Review of minibinder designs against the Nocardia SCP2 sterol-binding domain-containing protein

The target is the SCP2 sterol-binding domain-containing protein from Nocardia; the sequence used may be one domain of it.

Target sequence: MSQNIRIHSGTTTSRSSEFNEIVRSIDDETLASAMADPMSRTVVLHAVFDEMPRRLIGDRVDGVDSVVCWRIGEPADMWTVVVANSRCTVHQGNPGLEPAVTLELGMVPFLRMITGQMGGMALLVTGNLRIKGNMMTARKMEKWFVRD

Starting binder sequence: SFKKKLKKLMKKLKKKLPDPEYFFFQVLFFIIMRFFDDDDDDDDDDDDDDEEGFIDLLKFFAKKAGISFSDLIKFLKRIFKEIQ

Nothing here has been measured in a lab: the structures are computed, and each effect on binding is called from how a structure prediction model rates the interface.

1. The first mutant carries F24Y and F30W, both on the binder's helix 2. In the starting design, Phe24 packs against the target's Ser40 and Val43, while Phe30 lies against the target's Arg15, Glu18, Phe19 and Ala47. Predicted binding is weaker, and the starting design remains the current lead. The model does not place this mutant reliably, so its new contacts cannot be read. Perhaps the larger Trp or the added Tyr hydroxyl fits poorly, but the pair cannot be separated.

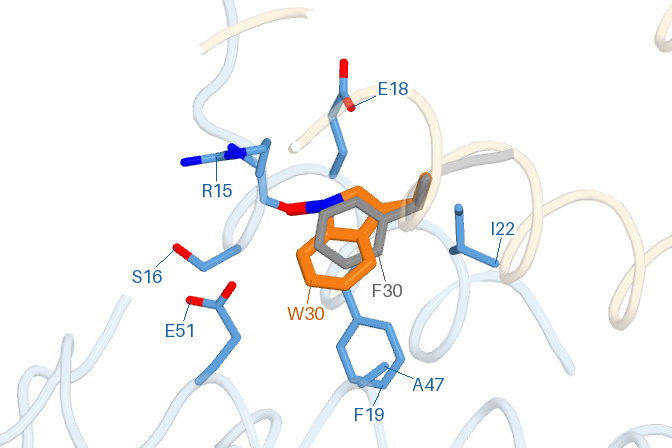
Close-up of F30W, with the old side chain in gray, the new one in orange and the target's Arg15, Ser16, Glu18, Phe19, Ile22, Ala47 and Glu51 in blue. Here and below, any dashes link polar atoms that lie close in one sampled model; the text counts only contacts that most of the models share.

2. I32V trims one methylene from a helix 2 residue that has no steady contact with the target. Predicted binding is about the same, so the swap is not carried forward. Val32 also finds no steady contact. The backbone of the binder's Arg34 gains a hydrogen bond to the target's Arg15, without a visible benefit. A small change between two aliphatic side chains away from the target would be expected to matter little.

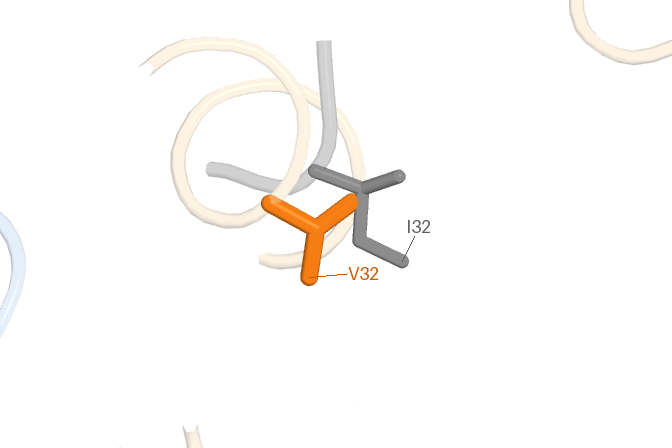
Close-up of I32V, where no target residue is near enough to be drawn.

3. Three swaps come together: P20L and D37W on helix 2, and A65S on helix 4. In the current lead, Pro20 packs against the target's Thr30, Ser33 and Ala34, the backbone of Asp37 hydrogen-bonds to the target's Arg15, and Ala65 touches the target's His46. This mutant has weaker predicted binding, and the lead stands. Its pose is too uncertain to show what replaces those contacts. Asp37 gives up a negative charge near Arg15, which may contribute, but no single swap can be blamed.

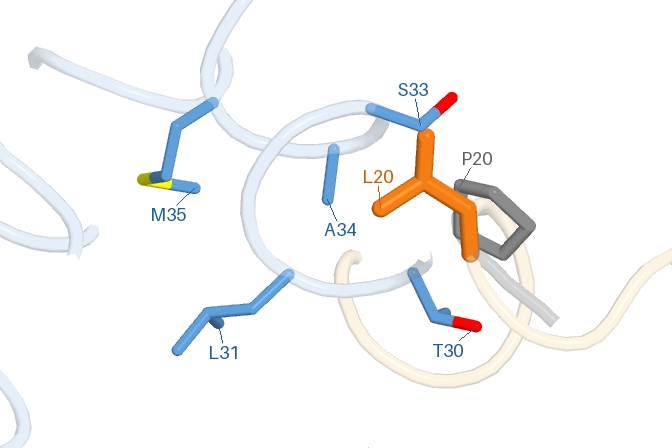
Close-up of P20L, laid onto the earlier design's pose, with the target's Thr30, Leu31, Ser33, Ala34 and Met35.

4. A65V and F75Y are tried on the starting design. Ala65, on helix 4, packs against the target's His46; Phe75, on helix 5, packs against the target's Asp37 and Met39. Together they give stronger predicted binding, and both enter the current lead. Val65 still packs on His46, and its backbone now hydrogen-bonds to it. Tyr75 keeps both of Phe75's contacts and adds a hydrogen bond to the target's Ser40. Elsewhere, the binder's Arg78 gains a salt bridge with the target's Asp37, while Lys64 loses one with Asp50. Tyr's hydroxyl plausibly helps by adding polarity without losing the aromatic ring, though Val65 may share the credit.

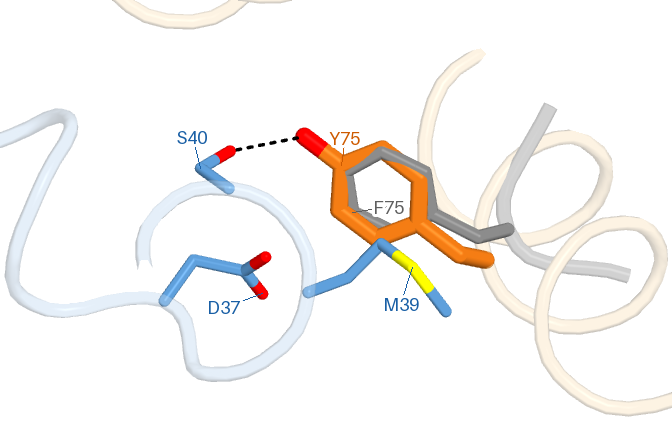
Close-up of F75Y, with the target's Asp37, Met39 and Ser40.

5. The next mutant combines P20Y on helix 2, V65N on helix 4 and I67L in a loop. Pro20 packs on the target's Thr30, Ser33 and Ala34, Val65 packs on and hydrogen-bonds through its backbone to His46, and Ile67 packs on Met39. Predicted binding is far weaker, and all three swaps are dropped. No dependable new contacts emerge. Asn65 is a polar replacement for an aliphatic side chain, a possible cause, but the three effects are entangled.

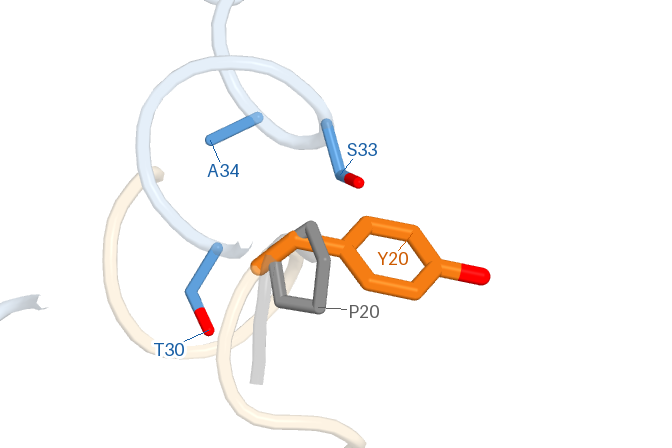
Close-up of P20Y, with the target's Thr30, Ser33 and Ala34.

6. F23Y, Q26Y and I31M all fall on helix 2. Phe23 is deeply engaged, packing against the target's Ile22, Val23, Ile26, Leu31, Ala34, Met35 and Val44. Gln26 packs on Ile22, and Ile31 on Ala47. The result is a large predicted loss of binding, leaving the current lead unchanged. The new contacts cannot be trusted. Tyr23 puts a hydroxyl into largely nonpolar surroundings, which may hurt, although the other two swaps could be responsible.

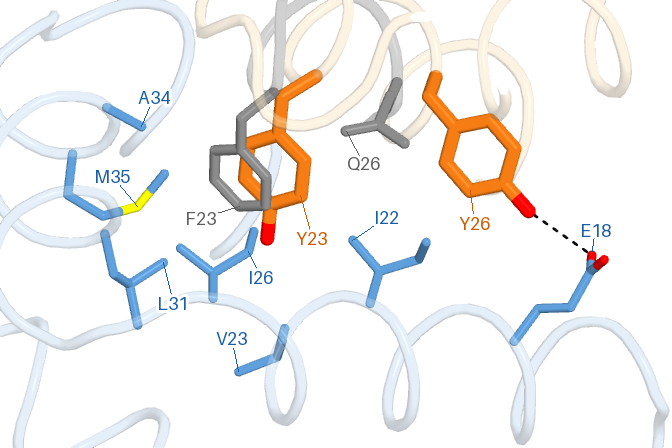
Close-up of F23Y and Q26Y, with the target's Glu18, Ile22, Val23, Ile26, Leu31, Ala34 and Met35.

7. I31E stands alone, replacing an aliphatic residue on helix 2 that packs on the target's Ala47 with a charged one. The mutant shows stronger predicted binding and becomes the current lead. Glu31 still packs on Ala47 but sits near the target's Asp50, a like charge that should be unfavorable. Leu28 now packs on Val43 and Tyr75 hydrogen-bonds to Asp37, while Leu72 loses Met39. Because this swap is isolated, the gain belongs to it, but the contacts do not clearly explain why.

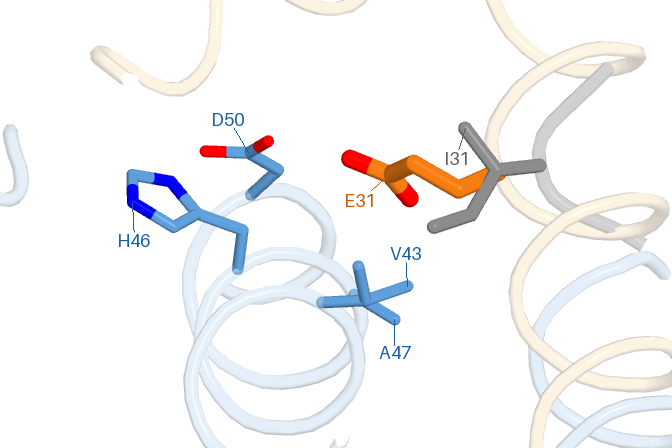
Close-up of I31E, with the target's Val43, His46, Ala47 and Asp50.

8. D19P and F23L sit near the start of helix 2. Asp19 makes only slight contact with the target's Thr30; Phe23 packs on Ile22, Val23, Ile26, Leu31, Ala34 and Val44. Stronger binding is predicted for the pair, and both swaps are kept. The whole pose shifts. Pro19 now packs on Ile26, and Leu23 on Phe19, Ile22, Val23 and Val44. The binder's Lys14 forms a salt bridge with Glu18, to which Tyr22 also hydrogen-bonds. Pro20 trades Thr30 and Ser33 for Ile26, and Val27 loses Val44. Leu23 likely works because it remains nonpolar, but the shift prevents dividing the credit.

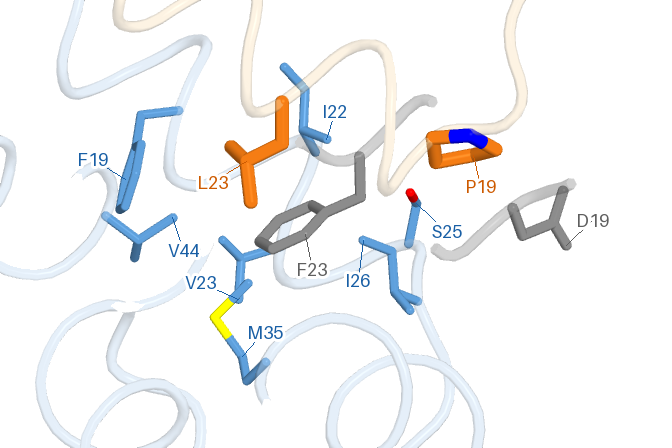
Close-up of F23L and D19P, with the target's Phe19, Ile22, Val23, Ser25, Ile26, Met35 and Val44.

9. L23K and Q26L exchange character on helix 2: a nonpolar residue becomes charged and a polar one nonpolar. Leu23 packs on the target's Phe19, Ile22, Val23 and Val44, and Gln26 on Arg15, Glu18, Phe19 and Ile22. Predicted binding drops sharply, and the current lead holds. There is no reliable pose to interpret. A charged Lys23 among those nonpolar neighbors is a likely problem, though Leu26 may add to it.

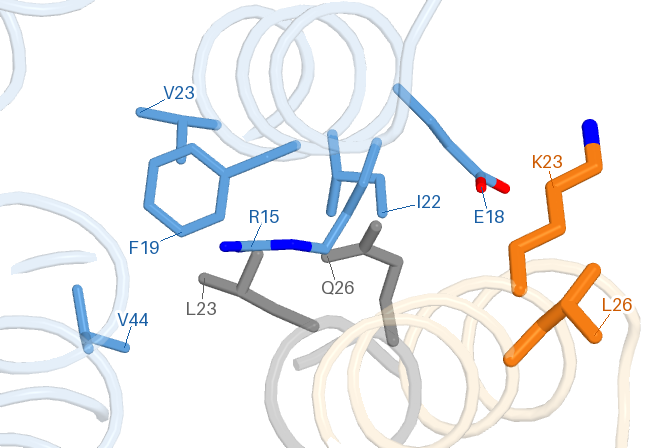
Close-up of L23K and Q26L, laid onto the earlier design's pose, with the target's Arg15, Glu18, Phe19, Ile22, Val23 and Val44.

10. Q26H, V27A and M33L are all on helix 2. Gln26 packs on the target's Arg15, Glu18, Phe19 and Ile22, Val27 on Phe19, Val43 and Ala47, and Met33 has no steady contact. This mutant is predicted to bind more strongly, and it becomes the current lead. His26 keeps Glu18, Phe19 and Ile22; Ala27 packs on Val43 and Val44; Leu33 only grazes Arg15. Phe30 also gains Glu51, and Glu31 gains His46, while Lys64 loses its salt bridge with Asp50. His may suit position 26 by offering both a ring and polarity, but the swaps are not tested separately.

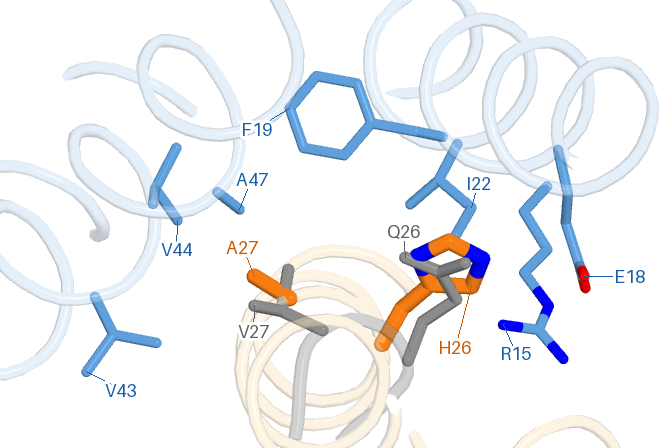
Close-up of Q26H and V27A, with the target's Arg15, Glu18, Phe19, Ile22, Val43, Val44 and Ala47.

11. K3E and K7D reverse two charges on helix 1, where neither Lys steadily touches the target. Predicted binding is essentially unchanged, so neither swap is adopted. Yet Glu3 and Asp7 each form a modelled salt bridge with the target's Arg15, and Leu33 packs on it too. Opposite charges explain the new pairing, but not why it brings no predicted gain.

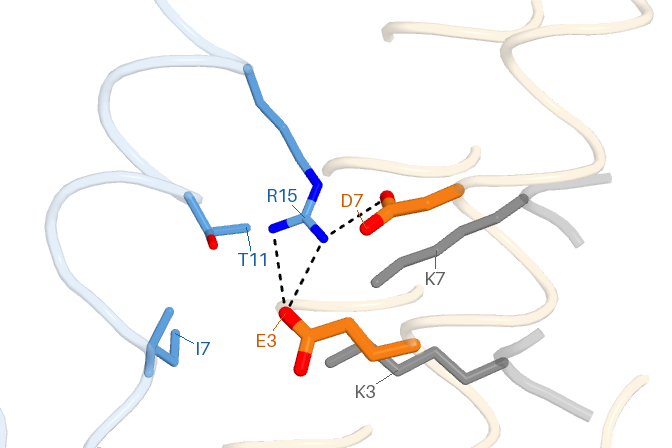
Close-up of K3E and K7D, with the target's Ile7, Thr11 and Arg15.

12. M10L on helix 1 and D44T on helix 3 alter residues without steady target contacts. The prediction barely distinguishes this mutant from the current lead, which stays in place. Neither new side chain reaches the target steadily, although Leu23 regains Val44. Distance from the interface is the likely reason for the small effect.

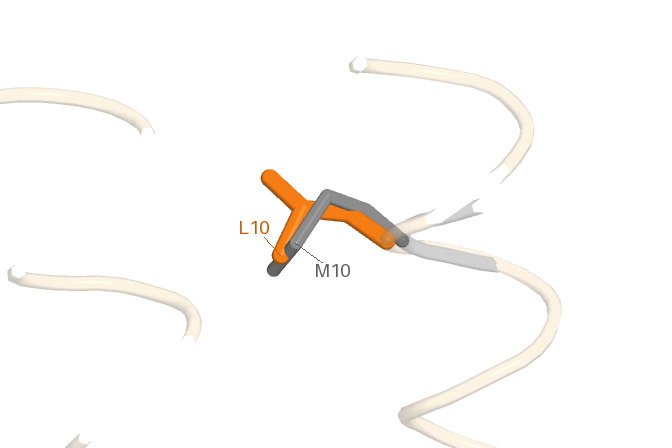
Close-up of M10L, where no target residue is near enough to be drawn.

13. K3E on helix 1, F30Q on helix 2 and K77N on helix 5 are combined. Only Phe30 has steady target contacts beforehand, packing on Arg15 and Glu51. Predicted binding is stronger, and all three swaps enter the current lead. Gln30 still packs on Glu51, and its side chain hydrogen-bonds to the backbone of Ala47; Glu3 and Asn77 make no steady contact. Gln's polarity plausibly suits this spot, but the other two swaps may also contribute.

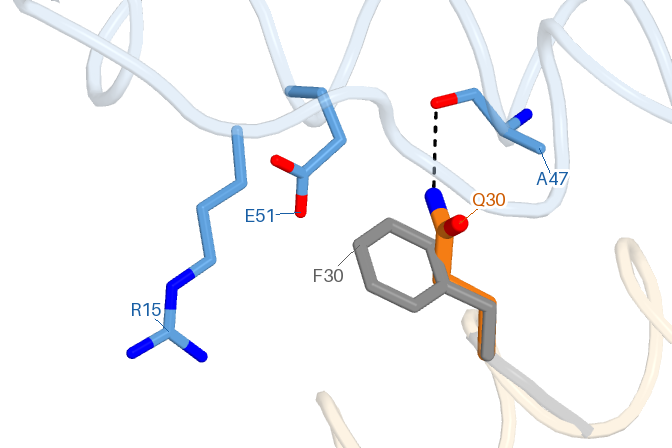
Close-up of F30Q, with the target's Arg15, Ala47 and Glu51.

14. M10L returns by itself, on helix 1 and clear of the target. Its predicted binding matches the current lead closely, so Met10 is retained. Leu10 makes no steady contact, while Leu23 again picks up Val44. Replacing one nonpolar side chain with another here appears nearly neutral.

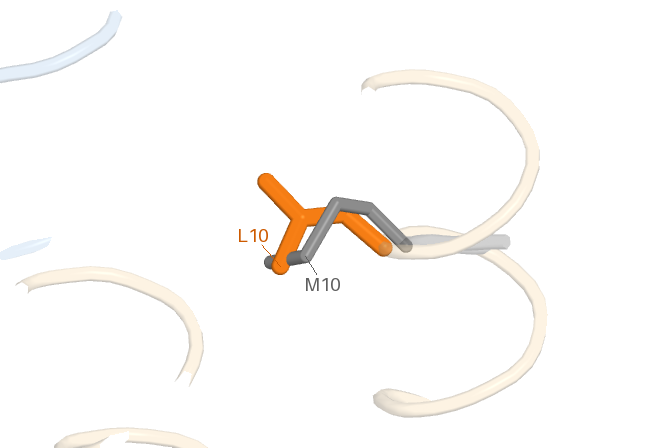
Close-up of M10L, where no target residue is near enough to be drawn.

15. L57G removes an entire side chain from helix 4, at a position without steady target contact. No meaningful change in predicted binding follows, and the lead keeps Leu57. Several contacts rearrange: Leu23 gains Val44, Leu28 gains Val43 and Phe61 gains His46, while Ile67 loses Thr42 and Leu72 loses Met39. These gains and losses may offset one another.

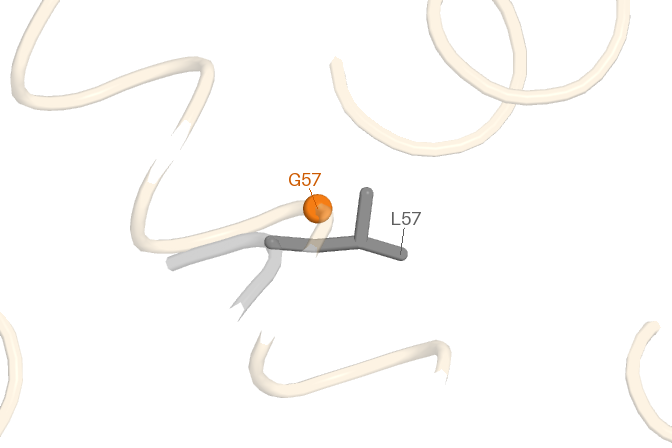
Close-up of L57G, where no target residue is near enough to be drawn.

16. L23K and E31W on helix 2 join D71E on helix 5. Leu23 packs on the target's Phe19, Ile22 and Val23; Glu31 on His46, Ala47 and Asp50; Asp71 just grazes Met39. Predicted binding is much weaker, and the current lead survives. The new contacts are unreliable. Lys23 again places charge beside nonpolar residues, a plausible cause, but Trp31 is also a drastic change.

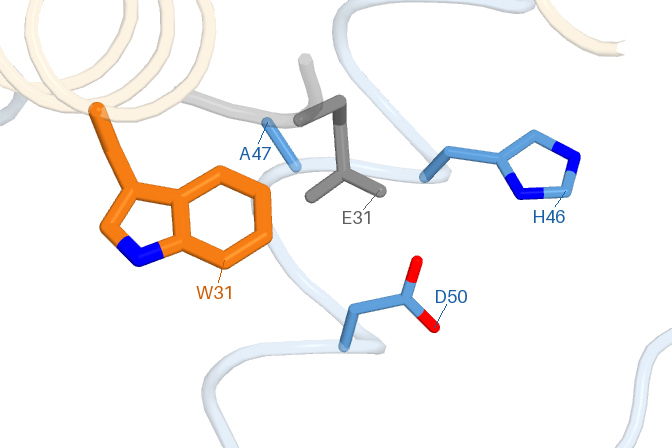
Close-up of E31W, laid onto the earlier design's pose, with the target's His46, Ala47 and Asp50.

17. K8R keeps a positive charge on helix 1, at a residue with no steady target contact. Predicted binding is about the same, and Lys8 stays. Arg8 also makes no steady contact, consistent with a like-for-like charge swap away from the interface.

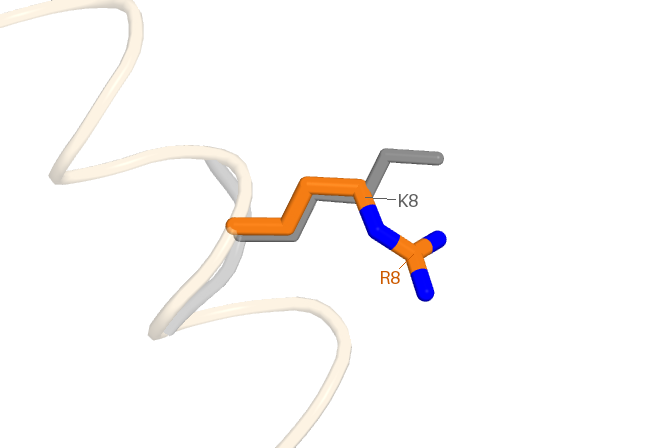
Close-up of K8R, with the old binder laid onto the new pose and no target residue near enough to be drawn.

The best design overall is the mutant from paragraph 13, with far stronger predicted binding than the starting design.

Final binder sequence: SFEKKLKKLMKKLKKKLPPPEYLFFHALFQEILRFFDDDDDDDDDDDDDDEEGFIDLLKFFAKKVGISFSDLIKYLNRIFKEIQ

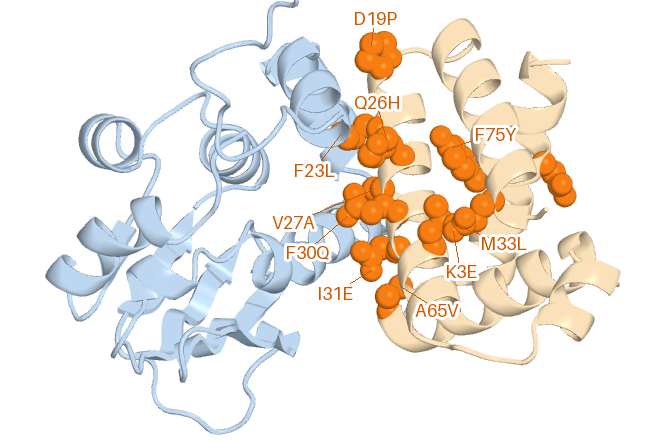
The whole final complex, with the target in pale blue, the binder in pale orange and the side chains that differ from the start as orange spheres.

What this target wants, as far as the predictions show, is a helix 2 that is nonpolar on one part of its face and polar on another. Position 23 favors an aliphatic side chain against Phe19, Ile22 and Val23: Leu is in the best design, while both mutants with Lys23 fare far worse, always alongside other swaps. Phe24 adds nonpolar packing on Met39 and Val43. Nearby, His26 and Gln30 appear in improved mutants, and Arg34 pairs with the target's Glu51. Glu31 has the clearest support, having been tested alone, despite its closeness to Asp50.

Helices 4 and 5 and the loop between them complete the interface. The predictions favor Val65 beside His46, Tyr75 beside Met39, and nonpolar Phe61, Ile67 and Leu72. Pro20 is best left alone, since both mutants replacing it do worse, though never in isolation. It also seems wise to avoid Lys at 23 and Asn or Ser at 65, with the same caution about combined swaps. Changes away from the contact surface, such as those at 8, 10, 32 and 57, promise little. Nor does an added salt bridge guarantee a gain, as the pairings with Arg15 show.